# Mutations in a minibinder against a Streptomyces dihydrofolate reductase family protein

The target is a dihydrofolate reductase family protein from Streptomyces.

Target sequence: HEAFAEARRAAGQTPAPAVAVVSASLDLDFSLPLFASSSVPTLLLTGAAAPSDRVAAAEKAGVRVLVAGDGAGVDPARAVRALAGLGLTRLLGEGGPRLLGQLIASDVLDELCLTVSPMLTAGDAQRIAGGPSVQVPKRFALASLLEEGGFLFGRYRRT

Starting binder sequence: SPPEWAEAAANAPDSPFSPEEVFRARERSAELVNEALASDDRPVKLVAQVDIGLPGSALLWLRDEEGRAMFLPADPIIVDLD

Co-folded model of the target and the binder:
């Protein structure tokens, strides 16, 4: 972990990565450790329609609110531009099918890293990406594929 | 030894994986994510990471023995907590 912190300092970054939370409602517990960063304020991405009392609560807790959408939700393209405007240019999206679906639909995703565990399950399978339908499926190129212990680790890149 | 979060994830109900397996899988995932983020093919780059059938929150999966997030070259890590 020291090597990571040193490498980040050499590149002009904070010792630990910033966290940006996407939420339309801001129905969040701002006492969570996620929001208690002492070196870099946690960022909160929301829409213009976010409840003003929830925005005020976030700011009181030391969270920096960025409006990146005209309504209740975040427009991913605007979010990427806002973060880039703060000098944040190496973005990692971690989340469930809803976040991934928004990123795909807005055509902002450059690479997908996929891990598949060696499990078989039955029943109703959830898609890895949810949300609005895409008229034309997005084609990605396989950049690497690794196997270890029955796990598959794939890296897919925009073509 | 596996960090505390890997043990918690592996000990979750119905987990078929040991803490060592969880930690190693997350380590390998982080290596690919870091390679994707470090490549210079774009001035602003967005990478998504997805796990199928691996327990634990992706935000928290690279942590040291004190539970602090291990440092990735990502800036920022974007999450949807809904």
């Amino acid at each position: 972990h020291e090597a990571f912190a040193e490498a980040r300092r050499a590149a002009g970054q904070t010792p630990a990565p910033a966290v940006a939370v996407v939420s339309a409602s801001l129905d969040l517990d701002f006492s969570l450790p996620l929001f208690a960063s002492s070196s870099v304020p946690t960022l909160l991405l929301t829409g213009a329609a976010a409840p003003s009392d929830r925005v005020a609560a976030a700011e009181k807790a030391g969270v920096r609110v960025l409006v990146a959408g005209d309504g209740a939700g975040v427009d991913p393209a605007r979010a990427v531009r806002a973060l880039a405007g703060l000098g944040l240019t190496r973005l990692l999206g971690e989340g469930g099918p809803r976040l991934l679906g928004q990123l795909i639909a807005s055509d902002v995703l450059d690479e997908l890293c996929l891990t598949v565990s060696p499990m078989l399950t039955a029943g109703d399978a959830q898609r890895i990406a949810g949300g609005p339908s895409v008229q034309v499926p997005k084609r990605f190129a396989l950049a690497s594929l690794l196997e270890e212990g029955g796990f598959l680790f794939g890296r897919y890149r925009r073509t | 030894s596996p960090p505390e979060w890997a043990e918690a994830a592996a000990n979750a109900p119905d987990s078929p994986f040991s803490p060592e397996e969880v930690f190693r899988a997350r380590e390998r995932s982080a290596e690919l994510v870091n390679e994707a983020l470090a490549s210079d093919d774009r001035p602003v780059k967005l990478v998504a990471q997805v796990d199928i059938g691996l327990p634990g929150s992706a935000l928290l999966w690279l942590r040291d023995e004190e539970g602090r997030a291990m440092f990735l070259p990502a800036d920022p890590i974007i999450v949807d907590l809904d």

All structures and effects on binding are computational predictions, not measurements.

1. The L81P variant is predicted to bind about as well as the starting design, which remains the template (the best design so far). In a binder loop, Leu81 rests against target Val21 and Leu28. Proline keeps only the Val21 contact, which suggests that reaching Leu28 matters little.

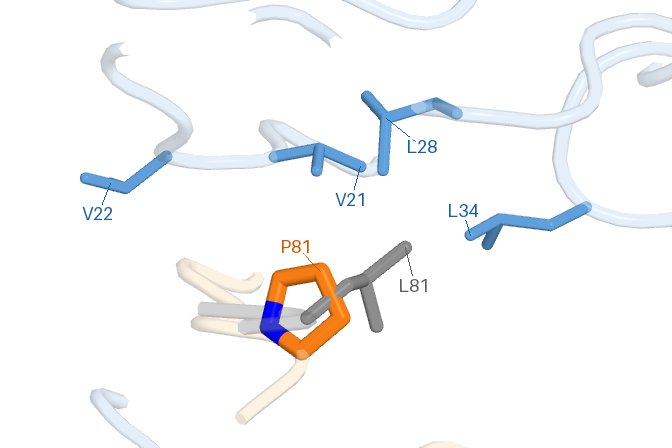
L81P with the old side chain in gray, the new one in orange, and target Val21, Val22, Leu28 and Leu34 in blue. The close-ups each come from a single predicted structure, whose polar contacts are dashed; a bond that most other predictions lack is treated as absent in the text.

2. Introducing E27Q+P76I increases predicted affinity, and the pair enters the template. Binder helix position 27 makes no lasting target contact before or after. In the binder's second strand, Ile76 keeps proline's contacts with target Ala18, Val19, Ala20, Leu83, Leu88 and Leu91, reaches Leu43, and adds a backbone hydrogen bond with Arg90. Isoleucine suits a strand and has the amide hydrogen that proline lacks, a plausible explanation, although neither mutation is tested alone.

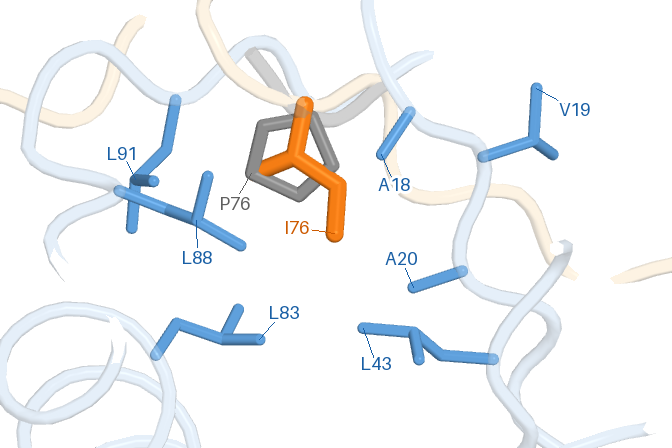
P76I among target Ala18, Val19, Ala20, Leu43, Leu83, Leu88 and Leu91.

3. The prediction for V50L is improved binding, and the mutation is carried forward. In the binder's first strand, position 50 retains its backbone pairing with target Cys113 and Thr115 and its packing against Leu114 and Ile128. Leucine exchanges target Leu100 and Leu112 for Gly96, so the benefit may lie in its shape and longer reach.

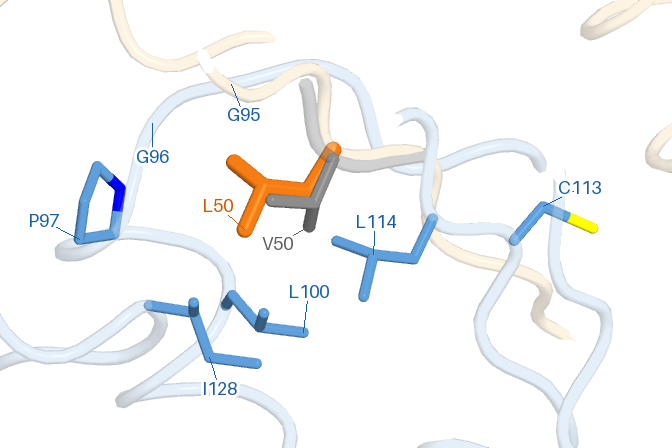
V50L beside target Gly96, Leu100, Leu114 and Ile128.

4. Relative to the template, R42V+A74K gives a poorer predicted binder and is dropped. Both positions lie in binder loops. Val42 cannot form arginine's salt bridge with target Asp110, and Lys74 loses alanine's contact with target Pro17 and its backbone hydrogen bond to Arg8. Either mutation could be responsible.

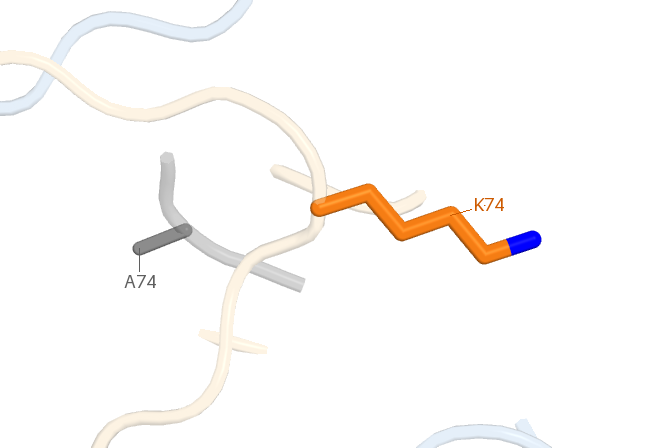
A74K, with the old binder laid onto the new pose and no target residue near enough to draw.

5. D75Q is expected to come out behind the template and is not kept. Like aspartate, glutamine in this binder loop bonds to the backbone of target Ala18, Thr89 and Arg90, and it adds hydrogen bonds to Gly87 and the Thr89 side chain. These contacts do not explain the loss; aspartate's charge or shorter length may matter.

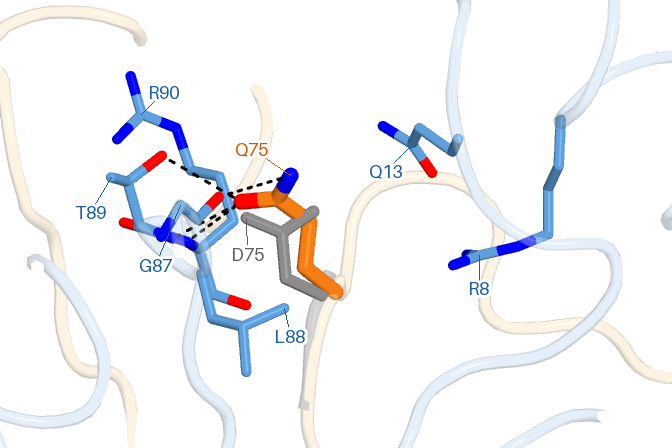
D75Q near target Arg8, Gln13, Gly87, Leu88, Thr89 and Arg90.

6. Grafting E35D onto the template leaves its modelled grip about the same, so Glu35 stays. This binder helix residue forms a salt bridge with target Arg155, which the shorter aspartate only grazes. The full bridge appears dispensable.

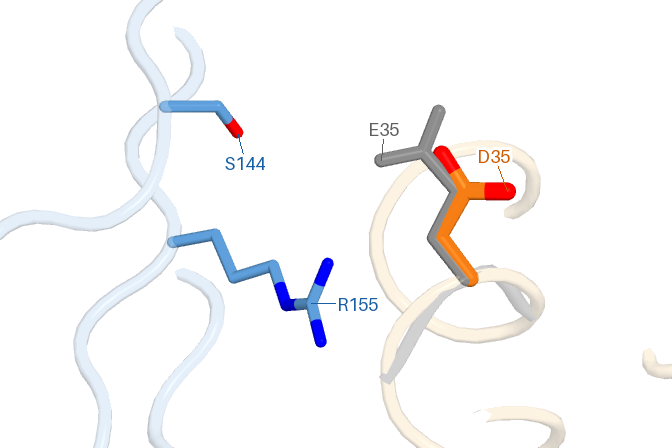
E35D beside target Ser144 and Arg155.

7. For L50A+M70H, the computed result is a loss of binding, and the template stands. Binder Ala50 keeps the backbone pairing but gives up packing against target Gly96, Leu114 and Ile128. In a binder helix, His70 retains methionine's contact with target Phe4 and adds His1. Lost packing at position 50 is a plausible cause, but the two effects are not separated.

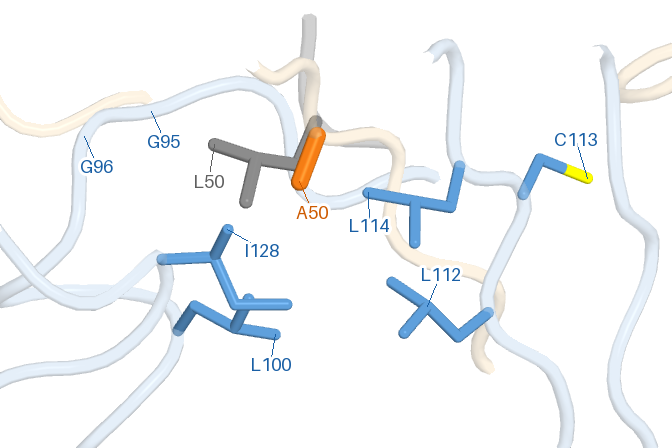
L50A with target Gly96, Leu100, Leu112, Leu114 and Ile128.

8. Introducing K45H+A74G decreases predicted affinity, and neither mutation is retained. In the binder's first strand, Lys45 forms a salt bridge with target Glu111, where the largely neutral histidine offers a hydrogen bond. Binder Gly74 also lacks the methyl group with which alanine could meet target Pro17. Either change may contribute.

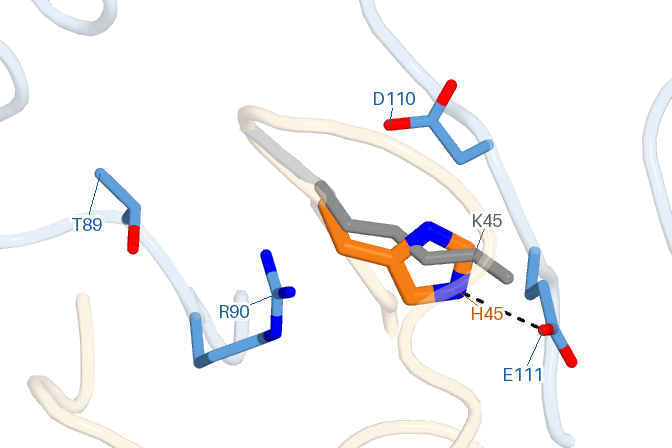
K45H beside target Thr89, Arg90, Asp110 and Glu111.

9. The prediction for L50V+W61Y is impaired binding, and the pair is set aside. Binder Val50 regains target Leu100 and Leu112 but loses Gly96, while Tyr61, in a binder helix, does not sustain tryptophan's packing against target Glu94. The result agrees with the preference for leucine in round 3, but leaves the share of W61Y unknown.

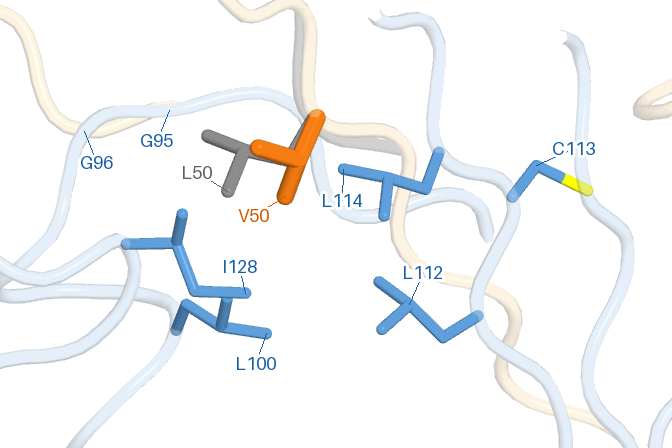
L50V with target Gly96, Leu100, Leu112, Leu114 and Ile128.

10. Relative to the template, I76V makes a poorer predicted binder, so Ile76 stays. Valine still pairs with the target backbone but, being one carbon smaller, loses target Val19, Leu43 and Leu83. Filling this hydrophobic pocket therefore seems to matter beyond strand pairing alone.

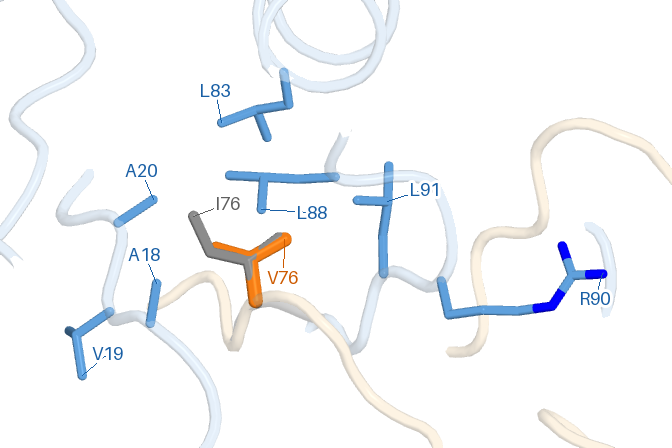
I76V among target Ala18, Val19, Ala20, Leu83, Leu88 and Leu91.

11. F17P is expected to fall behind the template and is discarded. From a binder loop, Phe17 lies against target Ser117, Pro118, Met119 and Phe151. Proline reaches only the last two, probably because its small ring cannot cover the same surface.

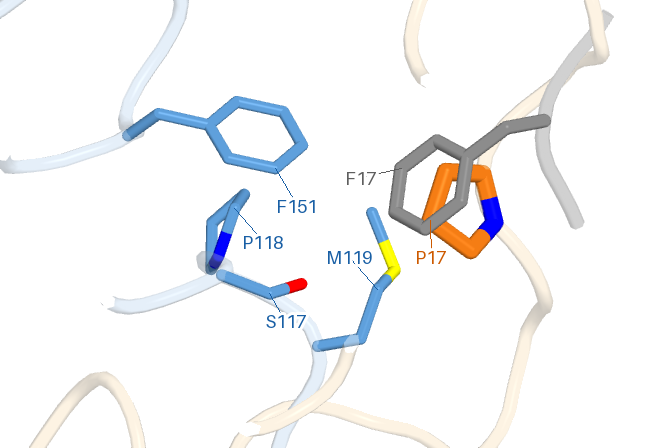
F17P against target Ser117, Pro118, Met119 and Phe151.

12. Grafting L37G+D82Y onto the template loosens its modelled grip, and the pair is dropped. Binder Gly37 loses leucine's packing and backbone hydrogen bond with target Arg90, and glycine may also destabilize its helix. At the binder's C terminus, Asp82 only brushes target Ser23 and Arg98, whereas tyrosine contacts Gly96. The changes at position 37 could explain the loss, though neither mutation is isolated.

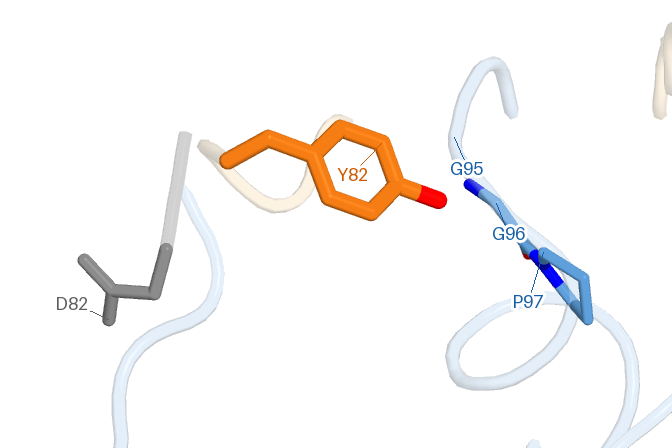
D82Y near target Gly95, Gly96 and Pro97, with the old binder laid onto the new pose.

13. For P73D, the computed result is a gain in binding, and this variant becomes the template. Both residues in this binder loop make only marginal contact with target Arg8 and Arg90, so direct contacts do not explain the gain. A negative charge near these arginines, or a freer backbone, may help. Elsewhere, binder Ser39 gains hydrogen bonds to target Glu111 and Arg155, while binder Asp40 loses its salt bridge with target Arg90.

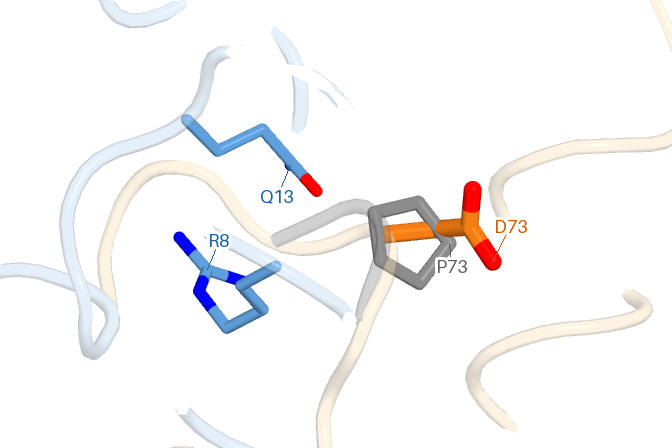
P73D near target Arg8 and Gln13.

14. Introducing L46M lowers predicted affinity, so Leu46 is retained. In the binder's first strand, methionine keeps leucine's contacts with target Leu91, Leu103, Val108 and Leu109 and adds Leu92. The contacts give no clear reason for the loss, although the more flexible side chain may fit less snugly.

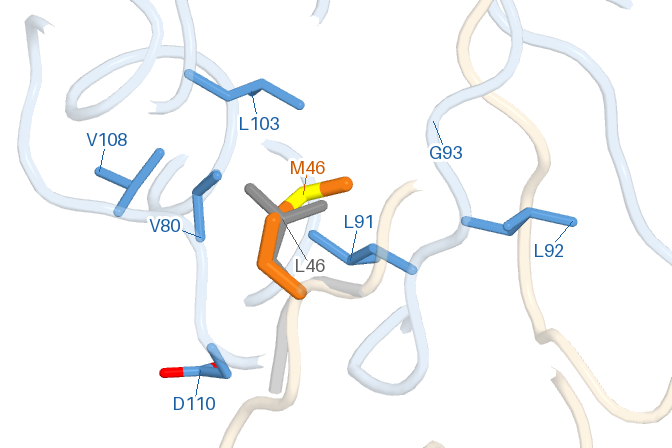
L46M among target Val80, Leu91, Leu92, Leu103 and Val108.

15. The prediction for L32V is essentially unaltered binding, and the template is unchanged. On the binder helix, Leu32 touches target Leu146, Phe153 and Gly154, whereas valine meets Cys113 and Arg155. One set of contacts may compensate for the other.

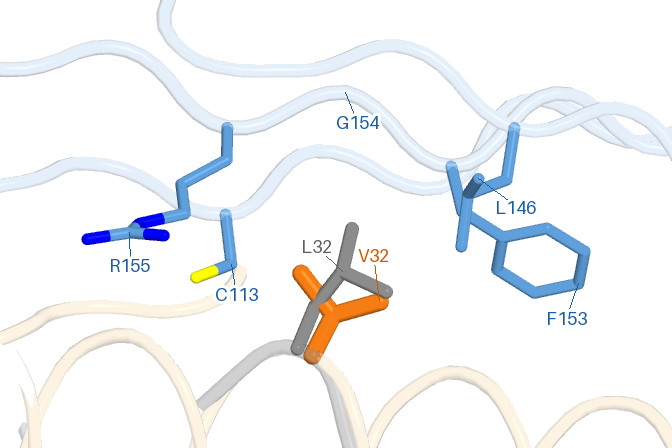
L32V with target Cys113, Leu146, Phe153, Gly154 and Arg155.

16. Relative to the template, E66D yields a weaker predicted binder and is not adopted. From a binder helix, Glu66 lies against target His1, Glu2 and Phe4 and hydrogen-bonds to the backbone of Ala3, Phe4 and Ala5. Aspartate sustains none of these contacts despite its equal charge, which points to side-chain length.

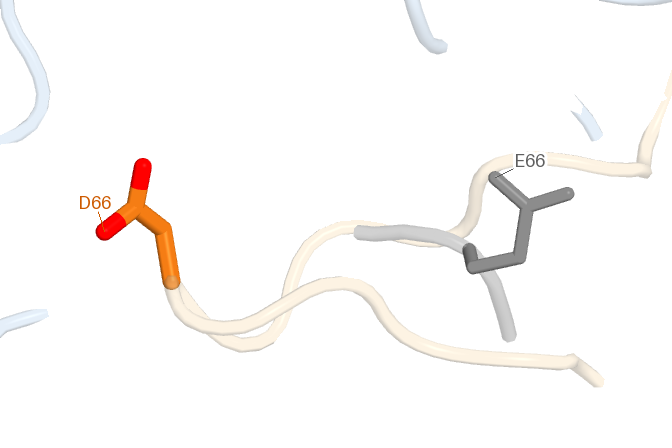
E66D, with the old binder laid onto the new pose and no target residue near enough to draw.

17. D75W is expected to come out far behind the template and is discarded. Binder Trp75 keeps the backbone pairing with target Ala18 but loses aspartate's contacts with Leu88, Thr89 and Arg90. The bulky ring probably cannot fit this site; with round 5, this suggests a preference for a short, acidic residue.

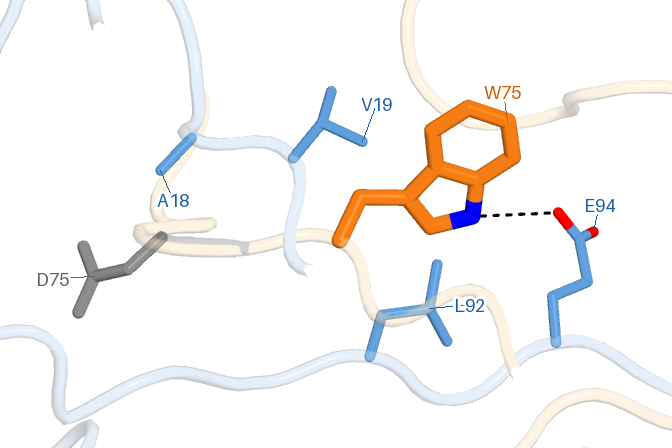
D75W near target Ala18, Val19, Leu92 and Glu94, with the old binder laid onto the new pose.

The best design is the template from round 13, which carries E27Q+V50L+P73D+P76I. It is predicted to bind far better than the starting design, and its interface is modelled with confidence.

Final binder sequence: SPPEWAEAAANAPDSPFSPEEVFRARQRSAELVNEALASDDRPVKLVAQLDIGLPGSALLWLRDEEGRAMFLDADIIIVDLD

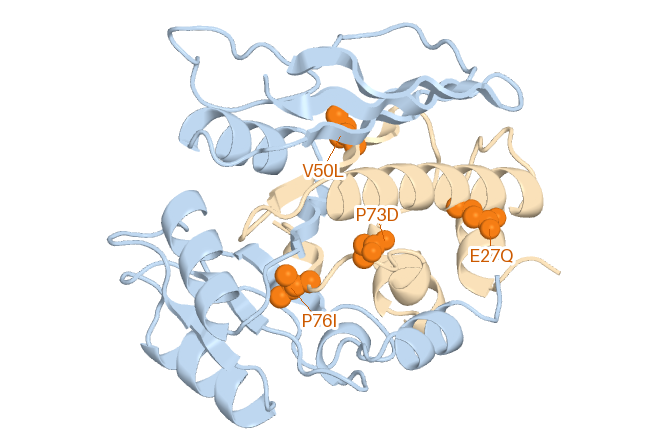
The final complex, with the target in pale blue, the binder in pale orange and the side chains that differ from the start as orange spheres.

The predictions favor a binder that pairs two strands, around positions 45–52 and 76–79, with the target backbone and anchors them with well-fitted aliphatic side chains. Leucine is preferred to methionine at binder position 46 and to valine at 50, and isoleucine to valine at 76. Around this core, they favor binder Phe17 for broad aromatic packing, Glu66 for its reach to the target's N terminus, and aspartate at loop positions 73 and 75. Binder Leu37, Arg42, Lys45, Trp61 and Ala74 may also be worth keeping, the two basic residues for their salt bridges with target Asp110 and Glu111, but this evidence comes only from paired mutations.

The binder tolerates L32V, E35D and L81P without predicted benefit. The predictions argue against shrinking its side chains at 17, 66 or 76, and especially against placing a bulky ring at 75. Added contacts alone are a poor guide, since D75Q and L46M both gain some and are nonetheless predicted to bind more weakly.